# Antibody variants against a putative lipoprotein from Enterobacterales

A proline, the second of two in a row, is our landmark on this target, a putative lipoprotein from Enterobacterales. It lies in a loop rich in proline and alanine, and our starting antibody Fv meets it with a leucine and a tryptophan. Every structure and outcome here comes from computation, and none from a laboratory measurement.

The target: MKRTPVMLLLAAALSGCAGAPEYTKVVAAPAPPGYAGIWTSTTPQKALISPEAVASLIISRSGTTLDCRSWQRTIIRPGKLTARDARLYNINEKNELSALRLDRDVLHYGNLTLQRSASPTAQCQPFISGQGDNWVFSAAAPTAKVPGSGAHKKTGVVR

The starting antibody: VH: QVQLVQSGAEVKKPGASVKVSCKASGYTSTSNLINWMRQAPGQGLEWMGWILQIYSSITYADKFQGRVTFTLDTSISTAYMELSRLRSDDTAVYYCARANPHDDTSGLDKWGQGTLVTVSS VL: DVVMTQSPLSLPVTLGQPASISCRSSQSLLDSLGENVLHWYLQKPGQSPQLLIYLVSNRDWGVPDRFSGSGSGTDFTLKISRVEAEDVGVYYCMQELNGRFTFGQGTKLEIK

Here is the predicted structure of the unmutated complex.
């Protein structure tokens, strides 16, 4: 049975995906100035399944994110800000990378164009807990609210 | 803890370029945000833009777009600001300053000593 | 860009007395995270600027508690409860909404 040498070569085959970071191993990087907040589509987007669909990206200062898309139902994807080849991406829990670029008050997120919003959409609100720099995002609606903390101060991040 | 040490004063003629360096010492981080400001004699502070090290992300103030270039050499923890097509009204002290990337919007908590650039014919 | 307007531009103060500096923005500095993104700096004579107060009211490390900040939206105030000789210099407010920074004109504080 000659499986052991082939199994070692399978490790090399897995390294053939070396350009894609794994979401679970990524430590969220802090948002650049102006990126944190709530970003929502305000015009039809060709990259969405319908002209009536709304896409949102919520970005915390610590670099945790929530991609929230609504049409007939709401689909959410938790994510993290990360660098790849010295460029800013959002990586979601399915290891999909989407480039981010801020042009004044317009956020280019993959093929989407998003505008800053003052509050989450009603459809996205159940997946967001906390307030300000204590936002917590989840793939499932939380059953209890987490009280906001008063900690708008320096860092929760070591370094 | 962190110190930002800038290159020395420069005298330039109109039309030339200047490149100011800003070296971080004592402690280095790949996620530092470096801002550039200037202050003309007797005048207030003016923001020129920033470079964010981890993403190589750059924003220039509109006034300087097309004349300023920010670069970074991570191997020596040094940021650079290059201003081209200098005019006499570019005479100023140029500052680099850091925002702590692990503090969200914590302001510019460390400043370089400043670099006087004099543009005269 | 957001315009920041300080008043007064010149502030002579008797030693030991309180001082107050106003900063007004052309638009609300409240971001969607619930933070007013406004900071205060002091530039002492012959020195680089130094951070005093971040996010309206938080003193930077080592800043004496006689300095306090307040305000929201478009109107912000820096107060010094008892001015000391070391407080002489130019005070700047700065906003960072949308990742683009703007300073106020500065307020020169002098001892009478």
């Amino acid at each position: 049975m000659k499986r052991t040498p082939v199994m070692l070569l399978l490790a090399a085959a897995l390294s053939g995906c070396a350009g894609a970071p794994e979401y679970t191993k990524v430590v969220a990087a802090p948002a650049p100035p102006g990126y944190a907040g709530i970003w929502t589509s305000t015009t039809p987007q060709k990259a969405l399944i319908s002209p009536e669909a709304v896409a949102s990206l919520i970005i915390s200062r610590s670099g945790t994110t929530l991609d929230c898309r609504s049409w007939q139902r709401t689909i959410i994807r938790p994510g993290k800000l990360t660098a790849r080849d010295a460029r800013l991406y959002n990586i979601n829990e399915k290891n999909e990378l989407s480039a981010l670029r801020l042009d004044r008050d317009v956020l280019h997120y993959g093929n989407l164009t998003l505008q800053r919003s003052a509050s989450p959409t009603a459809q996205c609100q159940p997946f967001i807990s906390g307030q300000g720099d204590n936002w917590v995002f989840s793939a499932a609606a939380p059953t209890a609210k987490v009280p906001g903390s008063g900690a708008h101060k320096k860092t929760g991040v070591v370094r | 803890q962190v110190q930002l040490v800038q290159s020395g004063a420069e005298v330039k003629k109109p039309g030339a370029s200047v490149k100011v360096s800003c070296k971080a010492s004592g402690y280095t981080s790949t996620s530092n945000l470096i801002n550039w400001m200037r202050q003309a004699p007797g005048q207030g502070l003016e923001w020129m833009g920033w470079i964010l090290q981890i993403y190589s992300s750059i924003t220039y103030a509109d006034k300087f777009q097309g004349r300023v270039t920010f670069t970074l050499d991570t191997s020596i923890s040094t940021a650079y600001m290059e201003l081209s097509r200098l005019r006499s009204d570019d005479t100023a002290v140029y500052y680099c300053a850091r925002a702590n990337p692990h503090d969200d919007t914590s302001g510019l908590d460390k400043w370089g000593q400043g670099t006087l650039v004099t543009v005269s014919s | 860009d957001v315009v920041m307007t300080q008043s007064p531009l010149s502030l002579p103060v008797t030693l030991g007395q309180p001082a107050s500096i106003s900063c007004r923005s052309s638009q609300s500095l409240l971001d969607s995270l619930g933070e007013n993104v406004l900071h205060w700096y002091l530039q002492k004579p012959g020195q680089s600027p130094q951070l005093l107060i971040y996010l309206v009211s938080n003193r930077d490390w080592g800043v004496p508690d006689r300095f306090s900040g307040s305000g929201s939206g478009t109107d912000f105030t820096l107060k010094i409860s008892r001015v000391e000789a070391e407080d002489v210099g130019v005070y700047y407010c700065m906003q960072e909404l949308n990742g683009r920074f703007t300073f106020g004109q500065g307020t020169k504080l002098e001892i009478k």

Numbering is sequential along each chain. Antibody residues carry VH or VL, and the others belong to the target. We compare each variant with the parent, the best design so far.

1. We begin with VL G99N in CDR-L3, where the glycine just grazes target P33 and G34. Introduced into this binder, the mutation is a predicted setback for binding. The variant cannot be placed on the target with confidence, so we have no new contacts to read. Perhaps this turn needs glycine's flexibility or has little room for a side chain. We keep the glycine.

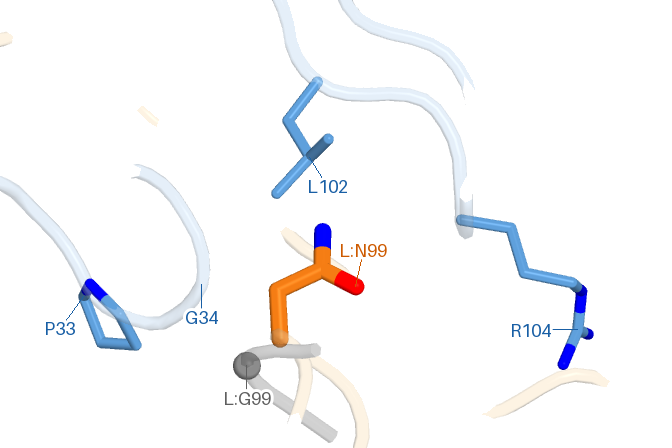
VL G99N is shown with the old residue in gray, the new one in orange, and target P33, G34, L102 and R104 in blue. Only one of the repeated predictions is pictured each time, with dashes for its possible hydrogen bonds; the text counts only contacts that most of the models share.

2. Next comes VH L33Y in CDR-H1, replacing the leucine that rests on target P33. On this prediction, the mutation would make binding much weaker. No reliable binding orientation emerges. A tyrosine ring may be too long and rigid for the space beside the proline, and the parent stays.

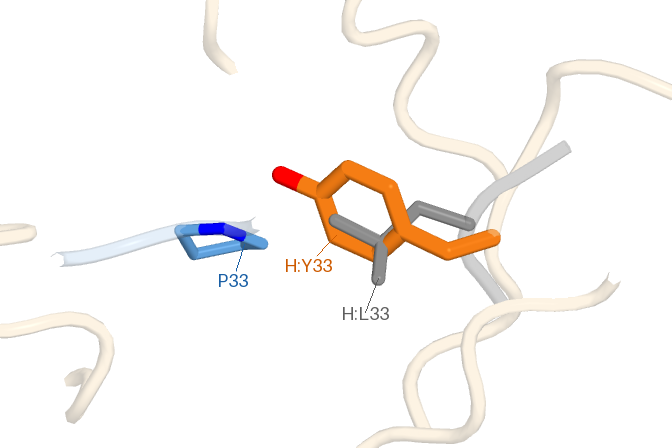
VH L33Y is laid onto the parent's pose beside target P33.

3. In CDR-H2, VH Y55G removes a tyrosine that lies against target A29, P32, A83 and L88 and hydrogen-bonds to the backbone of P30. The variant is predicted to be strongly affinity-lowering. Its placement is uncertain, but glycine has no side chain to cover this nonpolar patch, which probably explains the loss. We retain the tyrosine.

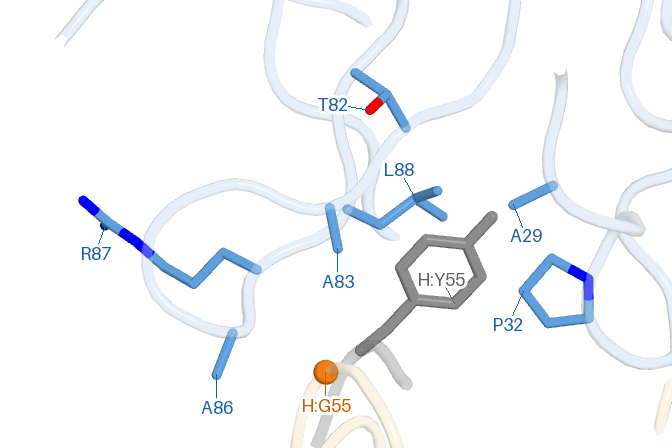
VH Y55G is laid onto the parent's pose among target A29, P32, A83 and L88.

4. Now the binder is changed by VL E35Q, at a CDR-L1 glutamate that leans on target R61. What follows for predicted binding is enhancement. The glutamine only brushes target R61 and D133, while VL N98 gains packing against R116. Losing an acid beside an arginine might seem costly, but the glutamate makes no salt bridge there, and removing its charge may ease repulsion from D133. This variant becomes the parent.

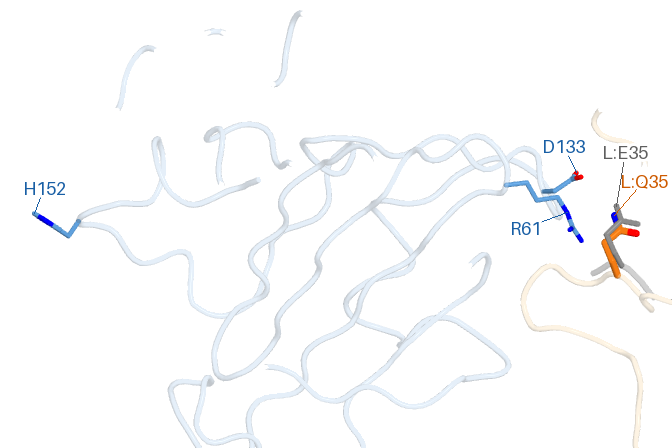
VL E35Q appears with target R61, D133 and H152.

5. Consider VL N98W in CDR-L3, where the asparagine both hydrogen-bonds to target R116 and packs against it. This binder is expected to bind about as avidly as the parent. Tryptophan keeps the packing without the hydrogen bond. Elsewhere, VL S32 loses contact with target A118, and VL L33 with A36 and G37. A broad ring against arginine may just offset those losses. We do not carry it forward.

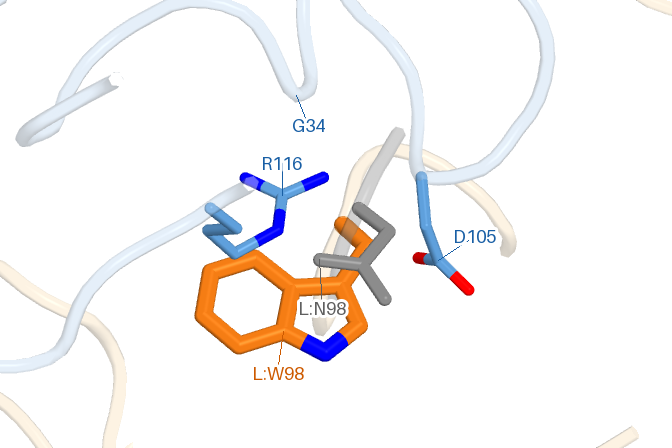
VL N98W appears with target G34, D105 and R116.

6. With VH Y55M we return to the CDR-H2 tyrosine, which in this parent touches target A29, P32, A83 and L88 and hydrogen-bonds to the backbones of A29 and P30. Our model suggests that the mutation severely hinders recognition of the target. It gives no dependable arrangement of the complex. Methionine is nonpolar, but its flexible chain is probably a poor substitute for a flat ring. The parent stands.

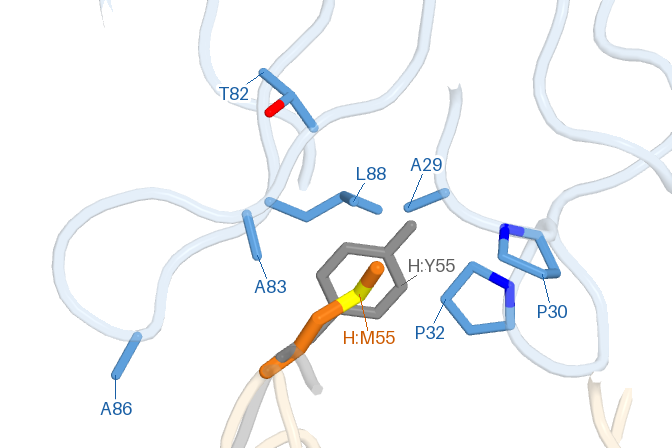
VH Y55M is shown among target A29, P30, P32, A83 and L88.

7. In CDR-H3, VH D104Y replaces an aspartate that makes only glancing contact with target D133. Introduced into this binder, it is a predicted improvement for binding. The tyrosine lies along target P30, A31, P32 and P33, and VH S56 gains hydrogen bonds to the backbone of A86, although VH D103 now approaches the like-charged D133. The likely benefit is an aromatic face against proline rings, a common favorable pairing. We carry this mutation forward.

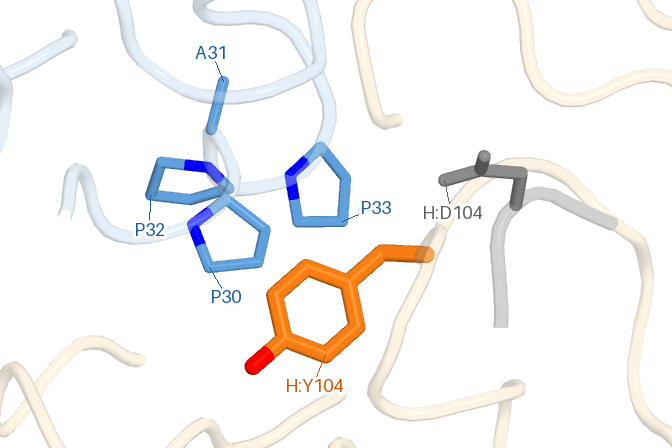
VH D104Y is shown with target P30, A31, P32 and P33, with the earlier binder laid onto the new pose.

8. VH Y55F takes the hydroxyl off the CDR-H2 tyrosine, which now contacts target P32, A83 and L88. On this prediction, the mutation would make binding stronger. Phenylalanine keeps those contacts and reaches A29, while VL L33 picks up target G132. Taken with glycine and methionine, this suggests that the ring is what matters. The hydroxyl has no hydrogen bond to the target in this parent and may be costly to bury. The phenylalanine joins the parent.

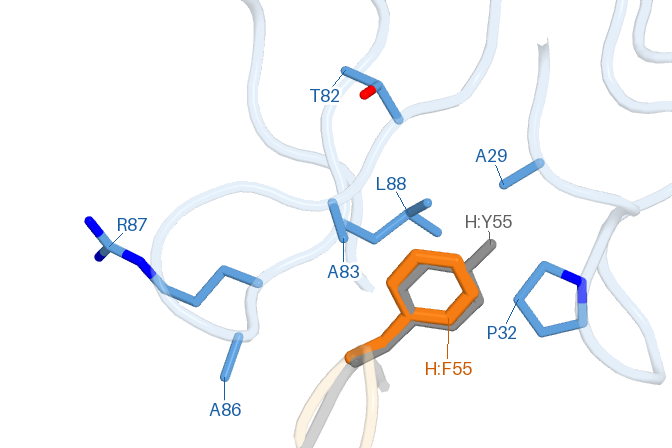
VH Y55F is shown among target A29, P32, A83 and L88.

9. Back in CDR-H1, VH L33F replaces the leucine sitting against target P33. This variant is computed to be sharply affinity-lowering. Phenylalanine still touches the proline, and VL N98 loses its packing on target R116. These contacts hardly explain so large a drop, though the bulkier ring may shift how the antibody sits. We keep the leucine.

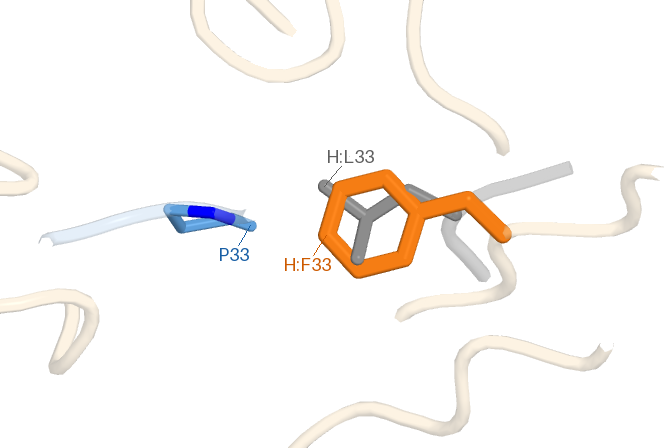
VH L33F appears beside target P33.

10. The binder is again changed by VH L33Y, this time in the current parent, where the leucine still meets target P33. What follows for modelled binding is a large impairment. Tyrosine holds the proline contact, and VH S56 adds packing on target A86, so the contacts offer no clear cause. Both aromatic replacements fare badly, which suggests a need for leucine's smaller, branched shape. The parent is unchanged.

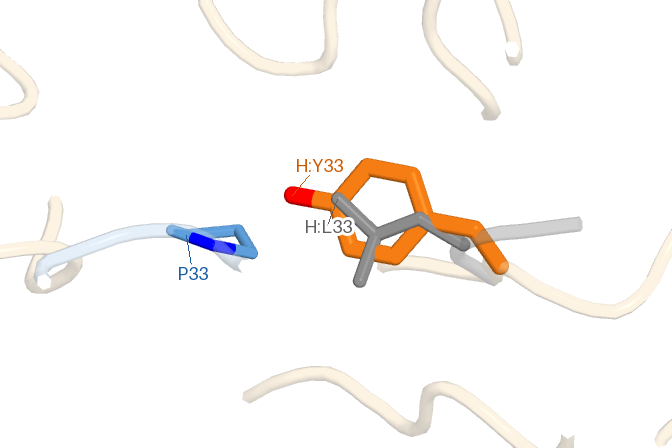
VH L33Y appears beside target P33.

11. VH P101I alters a CDR-H3 proline that lightly touches target P30. This binder is expected to bind less avidly than the parent. Isoleucine makes the same faint contact, while VL S32 loses target A118 and VL L33 loses G37. The proline may serve to shape its loop, with effects that reach VL, and it stays.

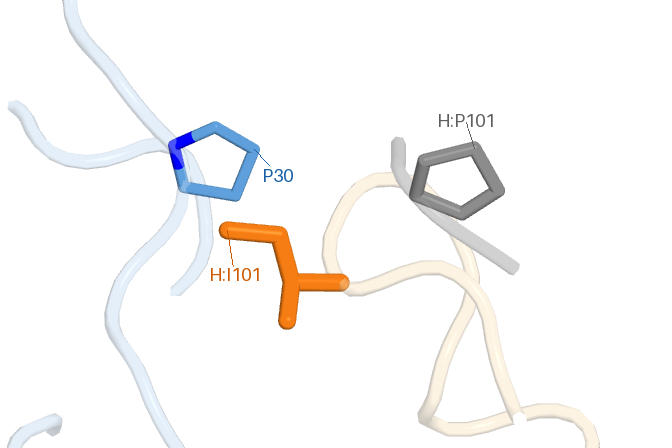
VH P101I is shown near target P30.

12. Now take VL L33W in CDR-L1, where the leucine nestles among target A36, G37, R61, G132 and W135. Our model suggests that the mutation greatly hinders recognition. Tryptophan gives up G37 but adds I59, S60 and a backbone hydrogen bond with G132, while neighboring VL S32 loses target A118. The large ring may gain its contacts by pushing the loop out of a better fit. We stay with the parent.

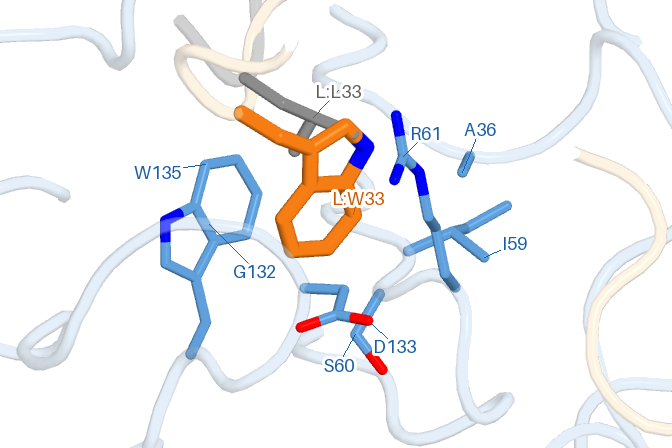
VL L33W is shown among target A36, I59, S60, R61, G132 and W135.

13. VH H102F changes a CDR-H3 histidine that skims target P30. Introduced into this binder, it is predicted to be roughly neutral for binding. Phenylalanine touches P30 just as lightly, and VL R100 gains packing against target R104. This position probably lies too near the edge for the swap to matter, and we keep the histidine.

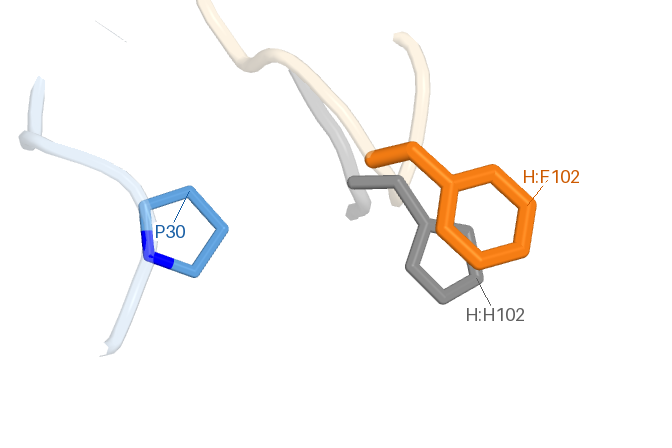
VH H102F is shown near target P30.

14. In CDR-L1, VL V37Y replaces a valine that scarcely reaches target R61. On this prediction, the mutation would make binding stronger. Tyrosine settles against the arginine, plausibly because its longer, aromatic side chain suits the flat, charged group. VL S32 gains a hydrogen bond to the backbone of target S117, VL L33 reaches I38, and VL F101 meets P33. Meanwhile VH Y104 lets go of A31, P32 and P33, so the gain may reflect a wider resettling. We adopt the mutation.

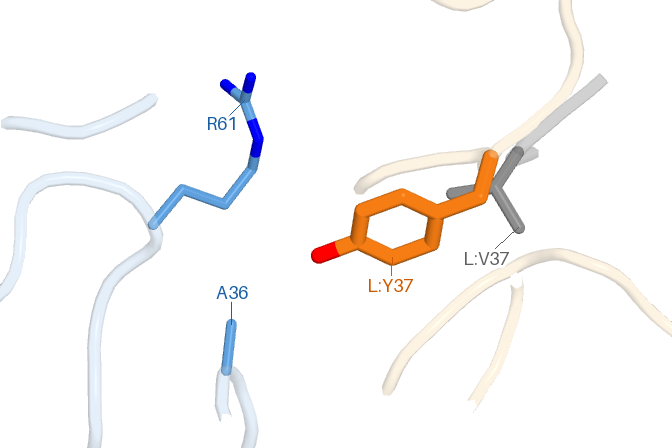
VL V37Y appears with target A36 and R61.

The best design overall is variant 14, which combines VH Y55F and D104Y with VL E35Q and V37Y. Its predicted binding is far better than that of the start, and its interface is modelled with confidence.

Its sequence: VH: QVQLVQSGAEVKKPGASVKVSCKASGYTSTSNLINWMRQAPGQGLEWMGWILQIFSSITYADKFQGRVTFTLDTSISTAYMELSRLRSDDTAVYYCARANPHDYTSGLDKWGQGTLVTVSS VL: DVVMTQSPLSLPVTLGQPASISCRSSQSLLDSLGQNYLHWYLQKPGQSPQLLIYLVSNRDWGVPDRFSGSGSGTDFTLKISRVEAEDVGVYYCMQELNGRFTFGQGTKLEIK

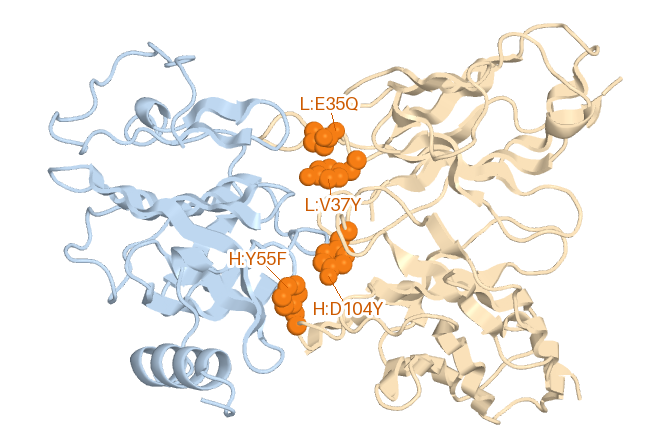
The whole final complex shows the target in pale blue, the antibody in pale orange, and the side chains that differ from the start as orange spheres.

So what does this target want? The predictions favor a closely fitted nonpolar surface around its prolines: VH L33, VH W50 and VL F101 on target P33, and VH L52 on P32. They favor an aromatic ring at VH 55, with phenylalanine the best of those tried, against target P32, A83 and L88. At VH 104 they prefer tyrosine to aspartate, although its final packing is limited to target P30.

Beside target R61, the favored residues are a neutral glutamine at VL 35 and a tyrosine at VL 37, with VH D103 supplying a salt bridge and VH T105 a hydrogen bond. Other modelled polar anchors join VH S56 to the backbone of target A86, VL S32 to those of I38 and S117, VL N98 to R116, and VH D62 to R104.

The predictions argue against aromatic rings at VH 33, tryptophan at VL 33, loss of the ring at VH 55, asparagine in place of VL G99, and isoleucine in place of VH P101. They appear to reward a ring where it reaches uncovered surface, and to penalize one where a leucine already fits.